# Mutating a nanobody against a Streptomyces DUF2470 domain-containing protein

Target sequence: MCGGPAHAGPPPRTERRHVMPRPTLPSSHMDAEAAAWATVLVHRHLMHAIVRVPTGQWLVQHEPHGSVQLLEGPADVLDLAATIQRQLRTARPDSR

Starting nanobody, numbered sequentially like the target: EVQLVESGGGLVQPGGSLTLSCAASGFTFSSYFMAWYRQAPGKKRELVAGISTGGGAAYMDSVKGRFTISRDNAKNSVYLQMNSLRAEDTAVYYCARLGSIERRRLGFTDSWGQGTLVTVSS

All structures and binding outcomes here are computed predictions, not experimental measurements.

## A58Y and R104T

What do a tyrosine in the binder's CDR2 loop and a threonine in its CDR3 loop do?

Prediction: Computed binding is about unchanged, so the starting design stays. Binder Ala58 rests on target Val68 and Leu70, and tyrosine also reaches Leu59. Thr104 grazes target His43, whereas arginine had no steady partner. Elsewhere, gains and losses may cancel: binder Ser52 gains a hydrogen bond to target Gln61, for example, while binder Leu47 leaves target Gln57.

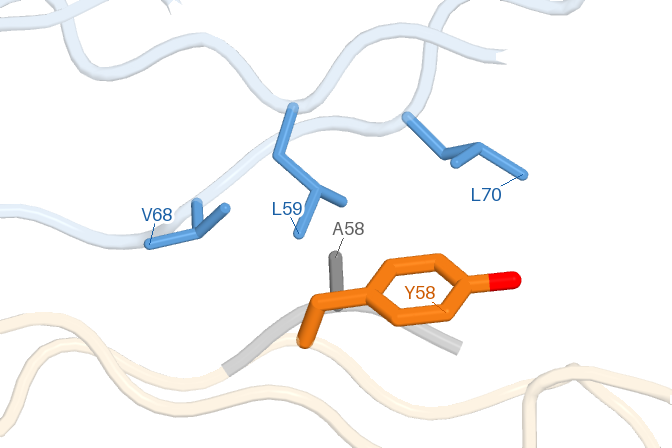
A58Y beside target Leu59, Val68 and Leu70, with the old side chain gray, the new one orange and target residues blue. These views use one predicted model apiece and draw its polar contacts as dashes; the discussion ignores those that don't recur across predictions.

## G50F and R104I

How does the binder fare with two more hydrophobic side chains?

Prediction: Predicted binding is far weaker than for the starting design. Binder Gly50, in CDR2, lightly touches target Leu59, and binder Arg104 has no lasting contact. The mutant cannot be placed reliably, so crowding by the phenylalanine ring is only a possibility.

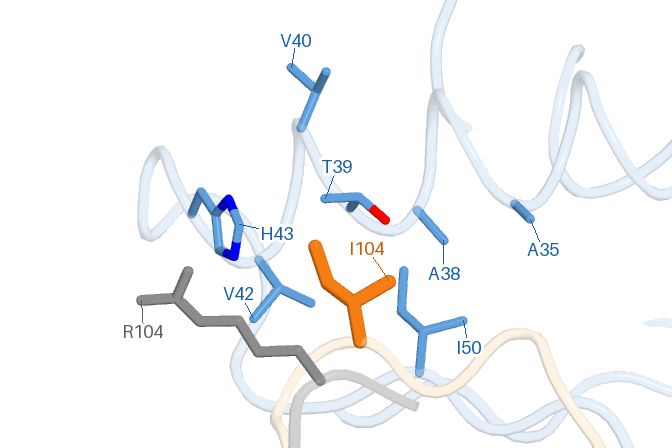
R104I laid onto the earlier pose, near target Thr39, Val42 and His43.

## F33P and Y59F

What happens with proline in CDR1 and phenylalanine in CDR2?

Prediction: The calculation strongly disfavors the pair. Binder Phe33 covers target Ala49, Val51 and Leu59, while binder Tyr59 only skims target Leu70. No trustworthy pose emerges, but removing the aromatic ring from that hydrophobic patch is a plausible cost.

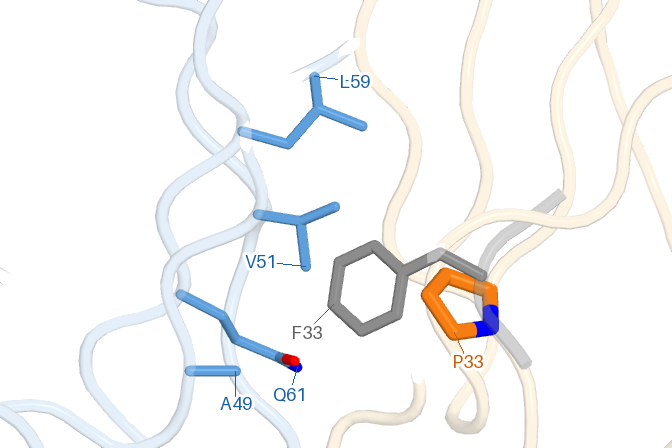
F33P beside target Ala49, Val51, Leu59 and Gln61.

## A57W and I101W

What does a tryptophan in each of CDR2 and CDR3 do?

Prediction: Computed binding goes down sharply. Binder Ala57 brushes target Val68, and binder Ile101 brushes target Ile50. The large rings may not fit, though the mutant's placement is too uncertain to tell.

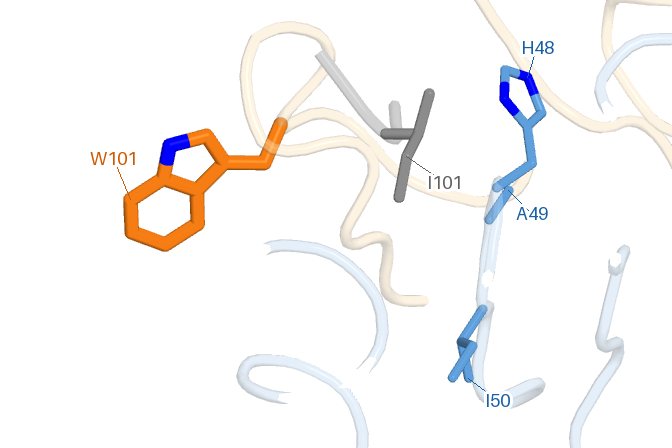
I101W laid onto the earlier pose, near target His48, Ala49 and Ile50.

## G56F and A57G

What if CDR2 gains a ring and loses the neighboring methyl group?

Prediction: This design is predicted to bind more tightly and becomes the best design so far. Binder Gly56 hardly meets target Gly66 and Val68, whereas Phe56 lies against the target loop of His65, Gly66 and Ser67. Binder position 57 still only grazes target Val68. A flat ring probably suits the accessible backbone around the target's glycine, though flexibility from binder Gly57 could also contribute.

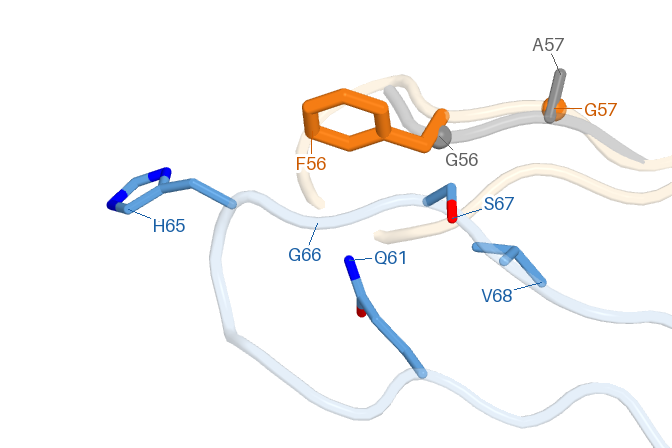
G56F and A57G near target His65, Gly66, Ser67 and Val68, with the old binder laid onto the new pose.

## A58I and I101L

How do a branched side chain in CDR2 and a shifted branch in CDR3 affect binding?

Prediction: They are predicted to weaken binding greatly. In the best design so far, binder Ile101 sits against target Ala38, Thr39 and Ile50; leucine keeps only Ala38. Binder Ile58 adds target Leu59 to alanine's contact with Val68, but the binder's framework residues Leu47 and Met60 lose target Gln57, and Met60 also loses target Leu70. Shape seems to matter beyond hydrophobicity.

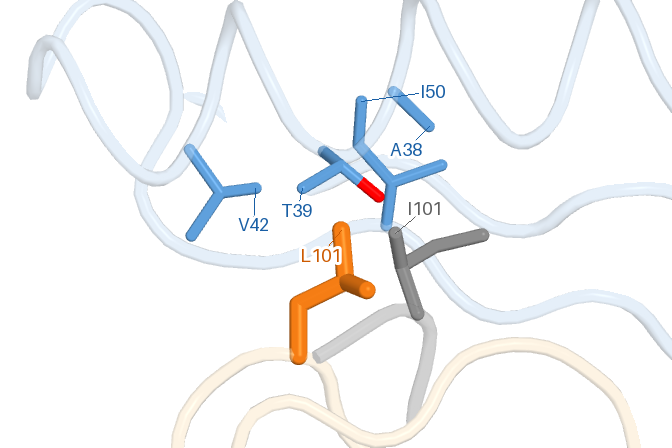
I101L near target Ala38, Thr39, Val42 and Ile50, with the old binder laid onto the new pose.

## F33M and D110L

What follows from methionine in CDR1 and leucine late in CDR3?

Prediction: Predicted binding is much weaker, with no dependable pose. Binder Asp110 has no steady partner to lose, whereas binder Phe33 lies on target Ala49, Val51 and Leu59. Flexible methionine may replace that ring poorly, but the mutations' effects cannot be separated.

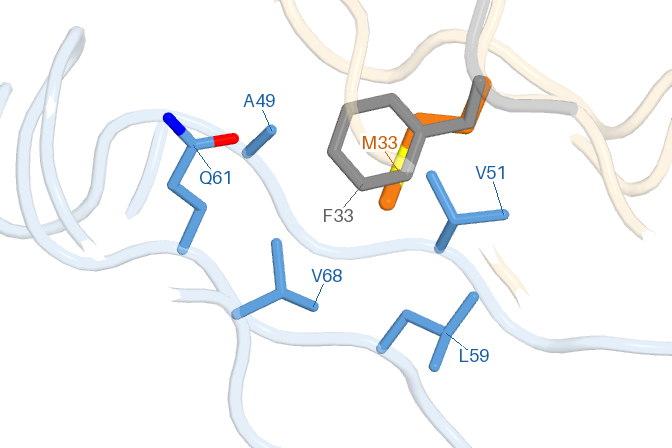
F33M beside target Ala49, Val51 and Leu59.

## G50F and G107R

What if two binder glycines acquire large side chains?

Prediction: Computed binding falls steeply. Binder Phe50 presses on target Leu59 and Val68, where glycine only brushed Leu59. Binder Arg107 loses glycine's light contact with target Val51 and Arg52. The pose shifts, making new contacts but separating binder Phe56 from target His65 and binder Ala58 from target Val68. The added ring may be displacing its neighbors.

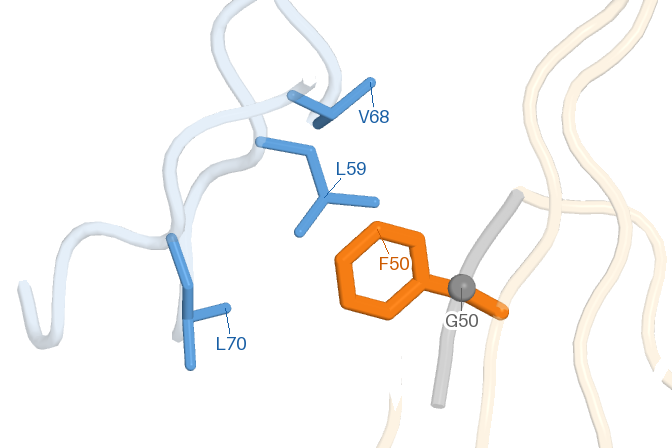
G50F beside target Leu59, Val68 and Leu70.

## E102R and T109S

How does CDR3 respond to a reversed charge and a lost methyl group?

Prediction: The calculation favors the pair, and both carry forward. Binder position 102 moves from target Val42 to His48, and binder Ile101 picks up Val42. Ser109 gives up threonine's contact with target Pro54. No salt bridge appears, so the gain may reflect a repacked loop.

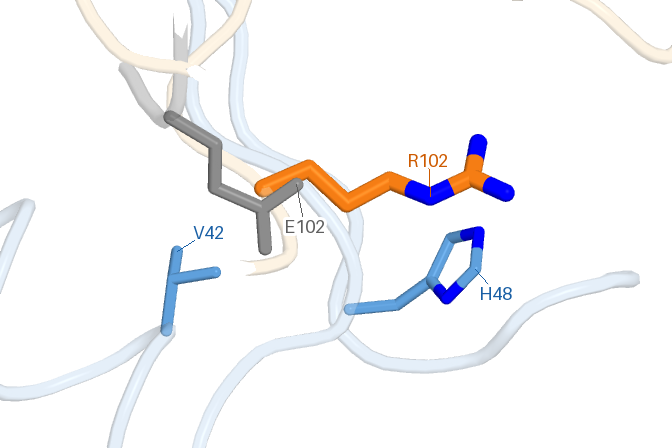
E102R near target Val42 and His48, with the old binder laid onto the new pose.

## G99A and S100E

What comes of enlarging two adjacent CDR3 residues?

Prediction: Computed binding goes up, making this the best design so far. Binder Ser100 only skims target Ile50 and Val51, while Glu100 settles against Val51, presumably through its hydrocarbon stem. Binder Ala99 grazes target Val51 as glycine did, but may stiffen the loop. Binder Arg102 loses its contact with target His48.

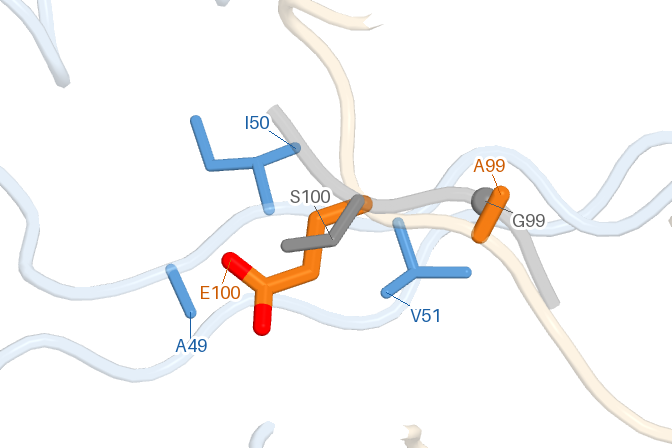
G99A and S100E beside target Ala49, Ile50 and Val51.

## E100F and D110L

What if two acidic CDR3 residues become hydrophobic?

Prediction: This design is predicted to bind far more weakly. Binder Phe100 only brushes target Ile50 and Val51, losing glutamate's closer fit. Leu110 meets target Pro54, as Asp110 now does, while binder Arg102 loses its current partner, target Val42. Added hydrophobicity apparently offers little without added packing.

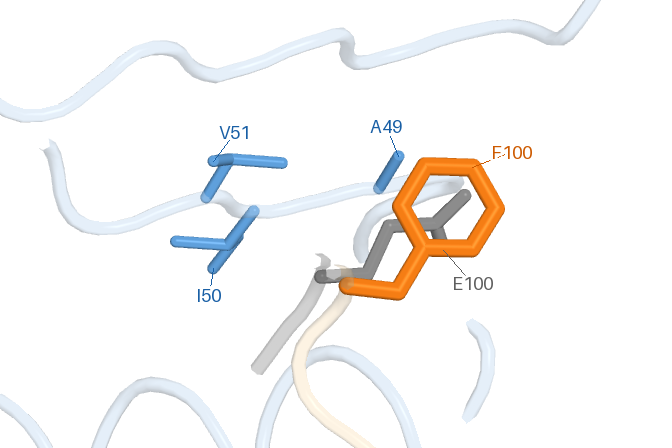
E100F beside target Ala49, Ile50 and Val51.

## I101S and D110N

How do two neutral, polar replacements in CDR3 fare?

Prediction: Predicted binding is weaker. Binder Ile101 now nestles against Ala35 and Ala38 of the target helix, and its backbone hydrogen-bonds to that of target Ile50. Serine loses these interactions and makes only glancing contacts. Binder Asn110 also loses target Pro54, so either mutation could be responsible.

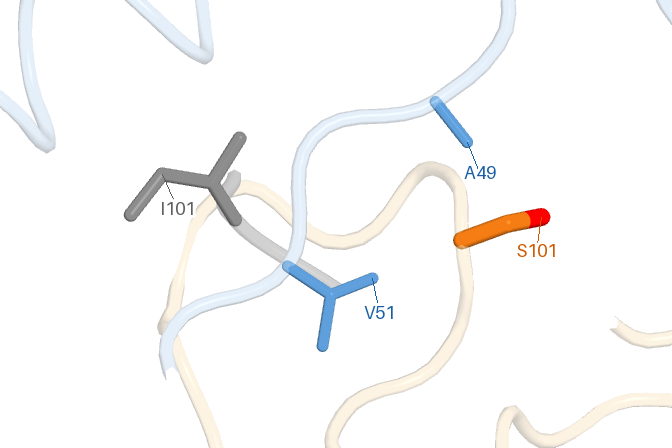
I101S near target Ala49 and Val51, with the old binder laid onto the new pose.

## G50S and A99G

What happens when CDR2 loses a glycine and CDR3 regains one?

Prediction: The pair is predicted to weaken binding severely and gives no reliable pose. Binder Gly50 and Ala99 only graze target Leu59 and Val51, respectively, so contacts do not explain the drop. Crowding or a looser CDR3 might.

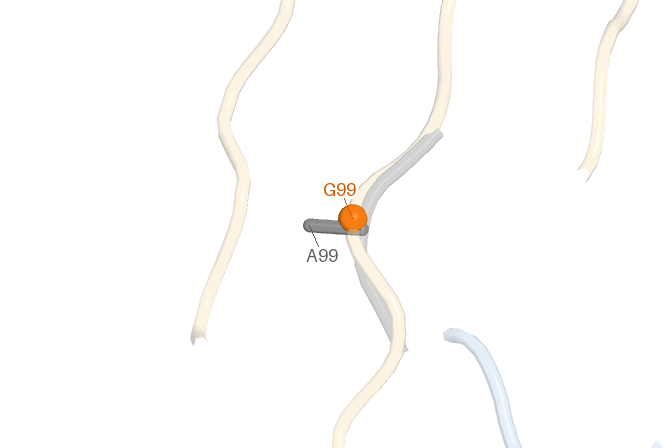
A99G laid onto the earlier pose, with no target residue close enough to draw.

## F56G and R102E

What does restoring two starting residues do?

Prediction: Computed binding goes down. Binder Gly56 gives up the ring's hold on target His65, Gly66 and Ser67 and merely brushes Val68. Binder Glu102 trades arginine's contact with target Val42 for packing and a hydrogen bond with His43, which apparently does not compensate.

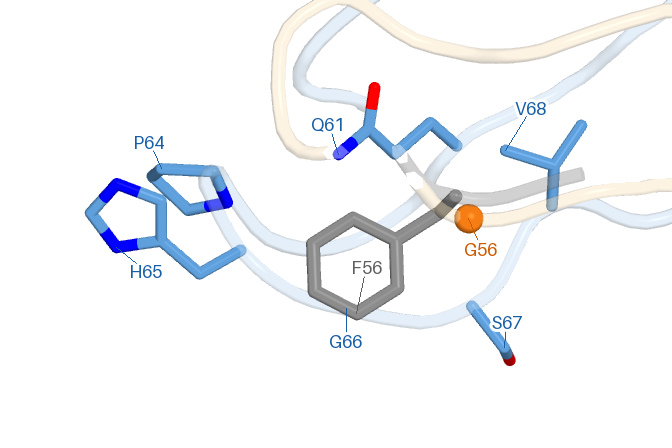
F56G beside target His65, Gly66, Ser67 and Val68.

## S52N and R102S

How does an amide in CDR2 combine with a shorter side chain in CDR3?

Prediction: Predicted binding stays about level, and neither mutation is kept. Binder Ser52 lightly touches target Gln61 and Val68; asparagine packs against both and hydrogen-bonds to Gln61 and the backbone of target Gly66. Meanwhile, binder Ser102 loses target Val42 and binder Phe56 loses target His65, perhaps offsetting those gains.

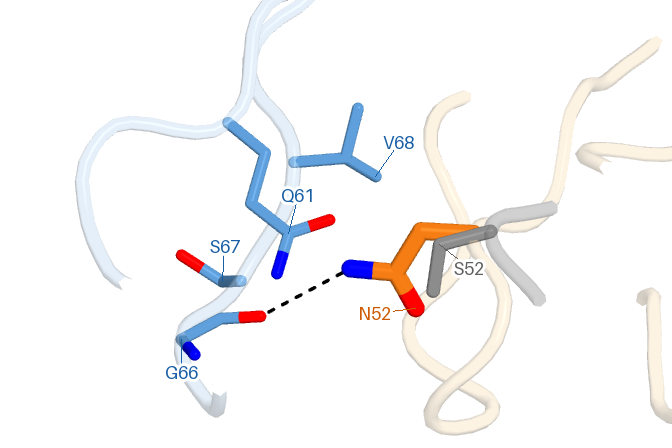
S52N beside target Gln61, Gly66, Ser67 and Val68.

## G50V and S52K

What do valine and lysine do in CDR2?

Prediction: They are heavily disfavored by the calculation. Binder Gly50 skims target Leu59, and binder Ser52 skims target Gln61 and Val68. Valine could crowd the interface or lysine could bury a charge, but no confident structure is available to show either.

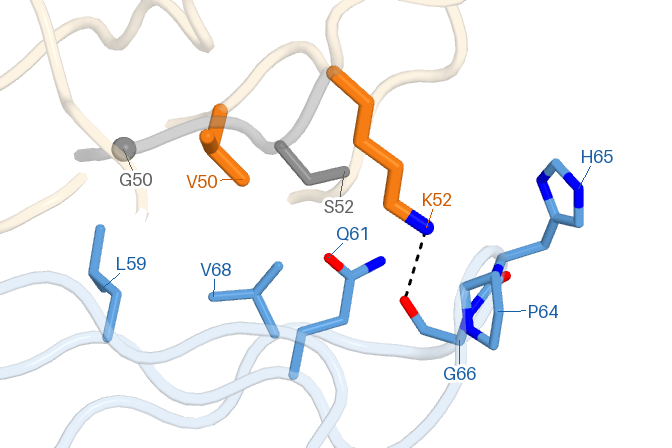
G50V and S52K near target Leu59, Gln61 and Val68.

## I101R and R102I

What if these CDR3 neighbors swap side chains?

Prediction: The swap is predicted to weaken binding. Binder Arg101 hydrogen-bonds to target His48 and lies against His48 and Ala49, but abandons isoleucine's helix contacts and backbone bond to target Ile50. Binder Ile102 loses target Val42, and binder Glu100 loses target Val51. The new polar bonds seem a poor exchange.

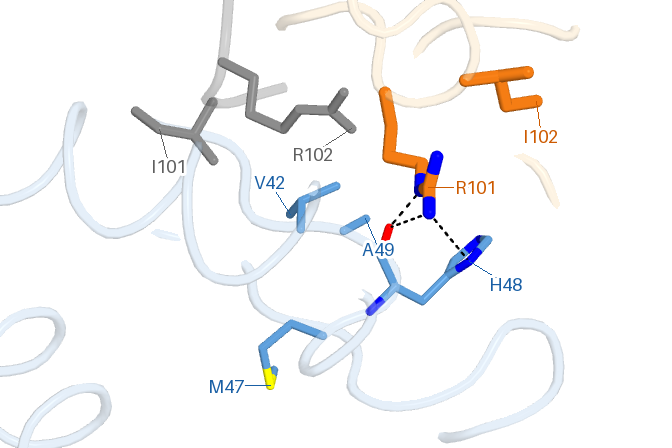
I101R and R102I near target Val42, His48 and Ala49, with the old binder laid onto the new pose.

## I101Y and R102V

How do tyrosine and valine fare at the same positions?

Prediction: This design is predicted to bind more weakly. Binder Tyr101 retains target Ala35 and the backbone bond to Ile50 but loses Ala38. Binder Val102 scarcely reaches target Val42, where arginine rested. A looser fit along the helix is a likely cause.

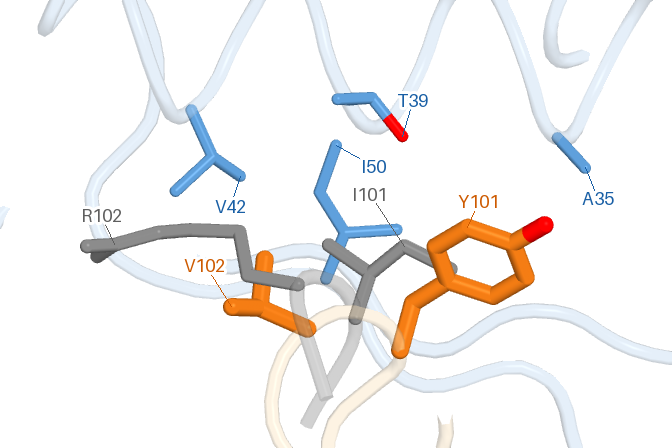
I101Y and R102V near target Ala35, Val42 and Ile50, with the old binder laid onto the new pose.

## G56F, A57G, G99A, S100E, E102R and T109S together

The best design overall carries these six mutations, and its predicted binding is far stronger than that of the starting design.

Final sequence: EVQLVESGGGLVQPGGSLTLSCAASGFTFSSYFMAWYRQAPGKKRELVAGISTGGFGAYMDSVKGRFTISRDNAKNSVYLQMNSLRAEDTAVYYCARLAEIRRRRLGFSDSWGQGTLVTVSS

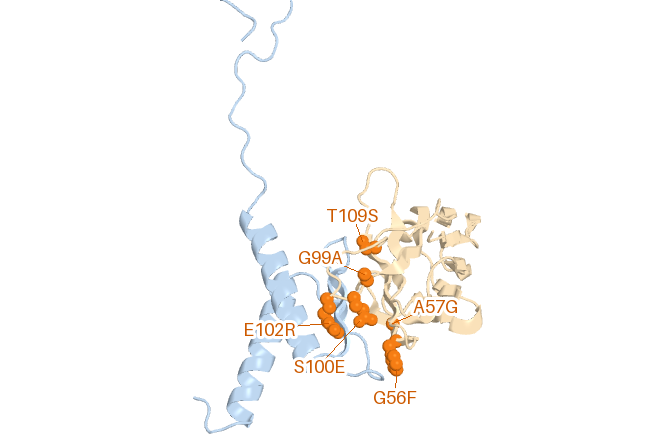
The final complex, with the target pale blue, the binder pale orange and side chains that differ from the start as orange spheres.

The predictions favor a binder that covers the target's hydrophobic strands and reaches the nearby loop and helix. Because the mutations come in pairs, preferences at single positions are inferences.

On the strands, the favored arrangement puts binder Phe33 over target Ala49, Val51 and Leu59, binder Leu98 and Glu100 against target Val51, and binder Ala58 on target Val68. The framework contributes large nonpolar surfaces: binder Tyr37 meets target Val53 and Thr55, Leu47 meets target Val53 and Gln57, and Met60 meets target Gln57 and Leu70. Binder Asp110 rests on target Pro54. Binder Asp61 sits near target Glu72, a possible repulsion left untested.

For the target loop from His65 to Ser67, the predictions favor an aromatic ring at binder position 56, followed by glycine. For the helix, they favor isoleucine at binder position 101, against target Ala35 and Ala38 and backbone-bonded to target Ile50, with the long binder Arg102 reaching target Val42.

The calculation disfavors every design that gives binder Gly50 a side chain or replaces binder Phe33, Ile101 or Asp110. Extra bulk or new hydrogen bonds bring no predicted gain in the designs where they cost the binder its packing on that loop or helix.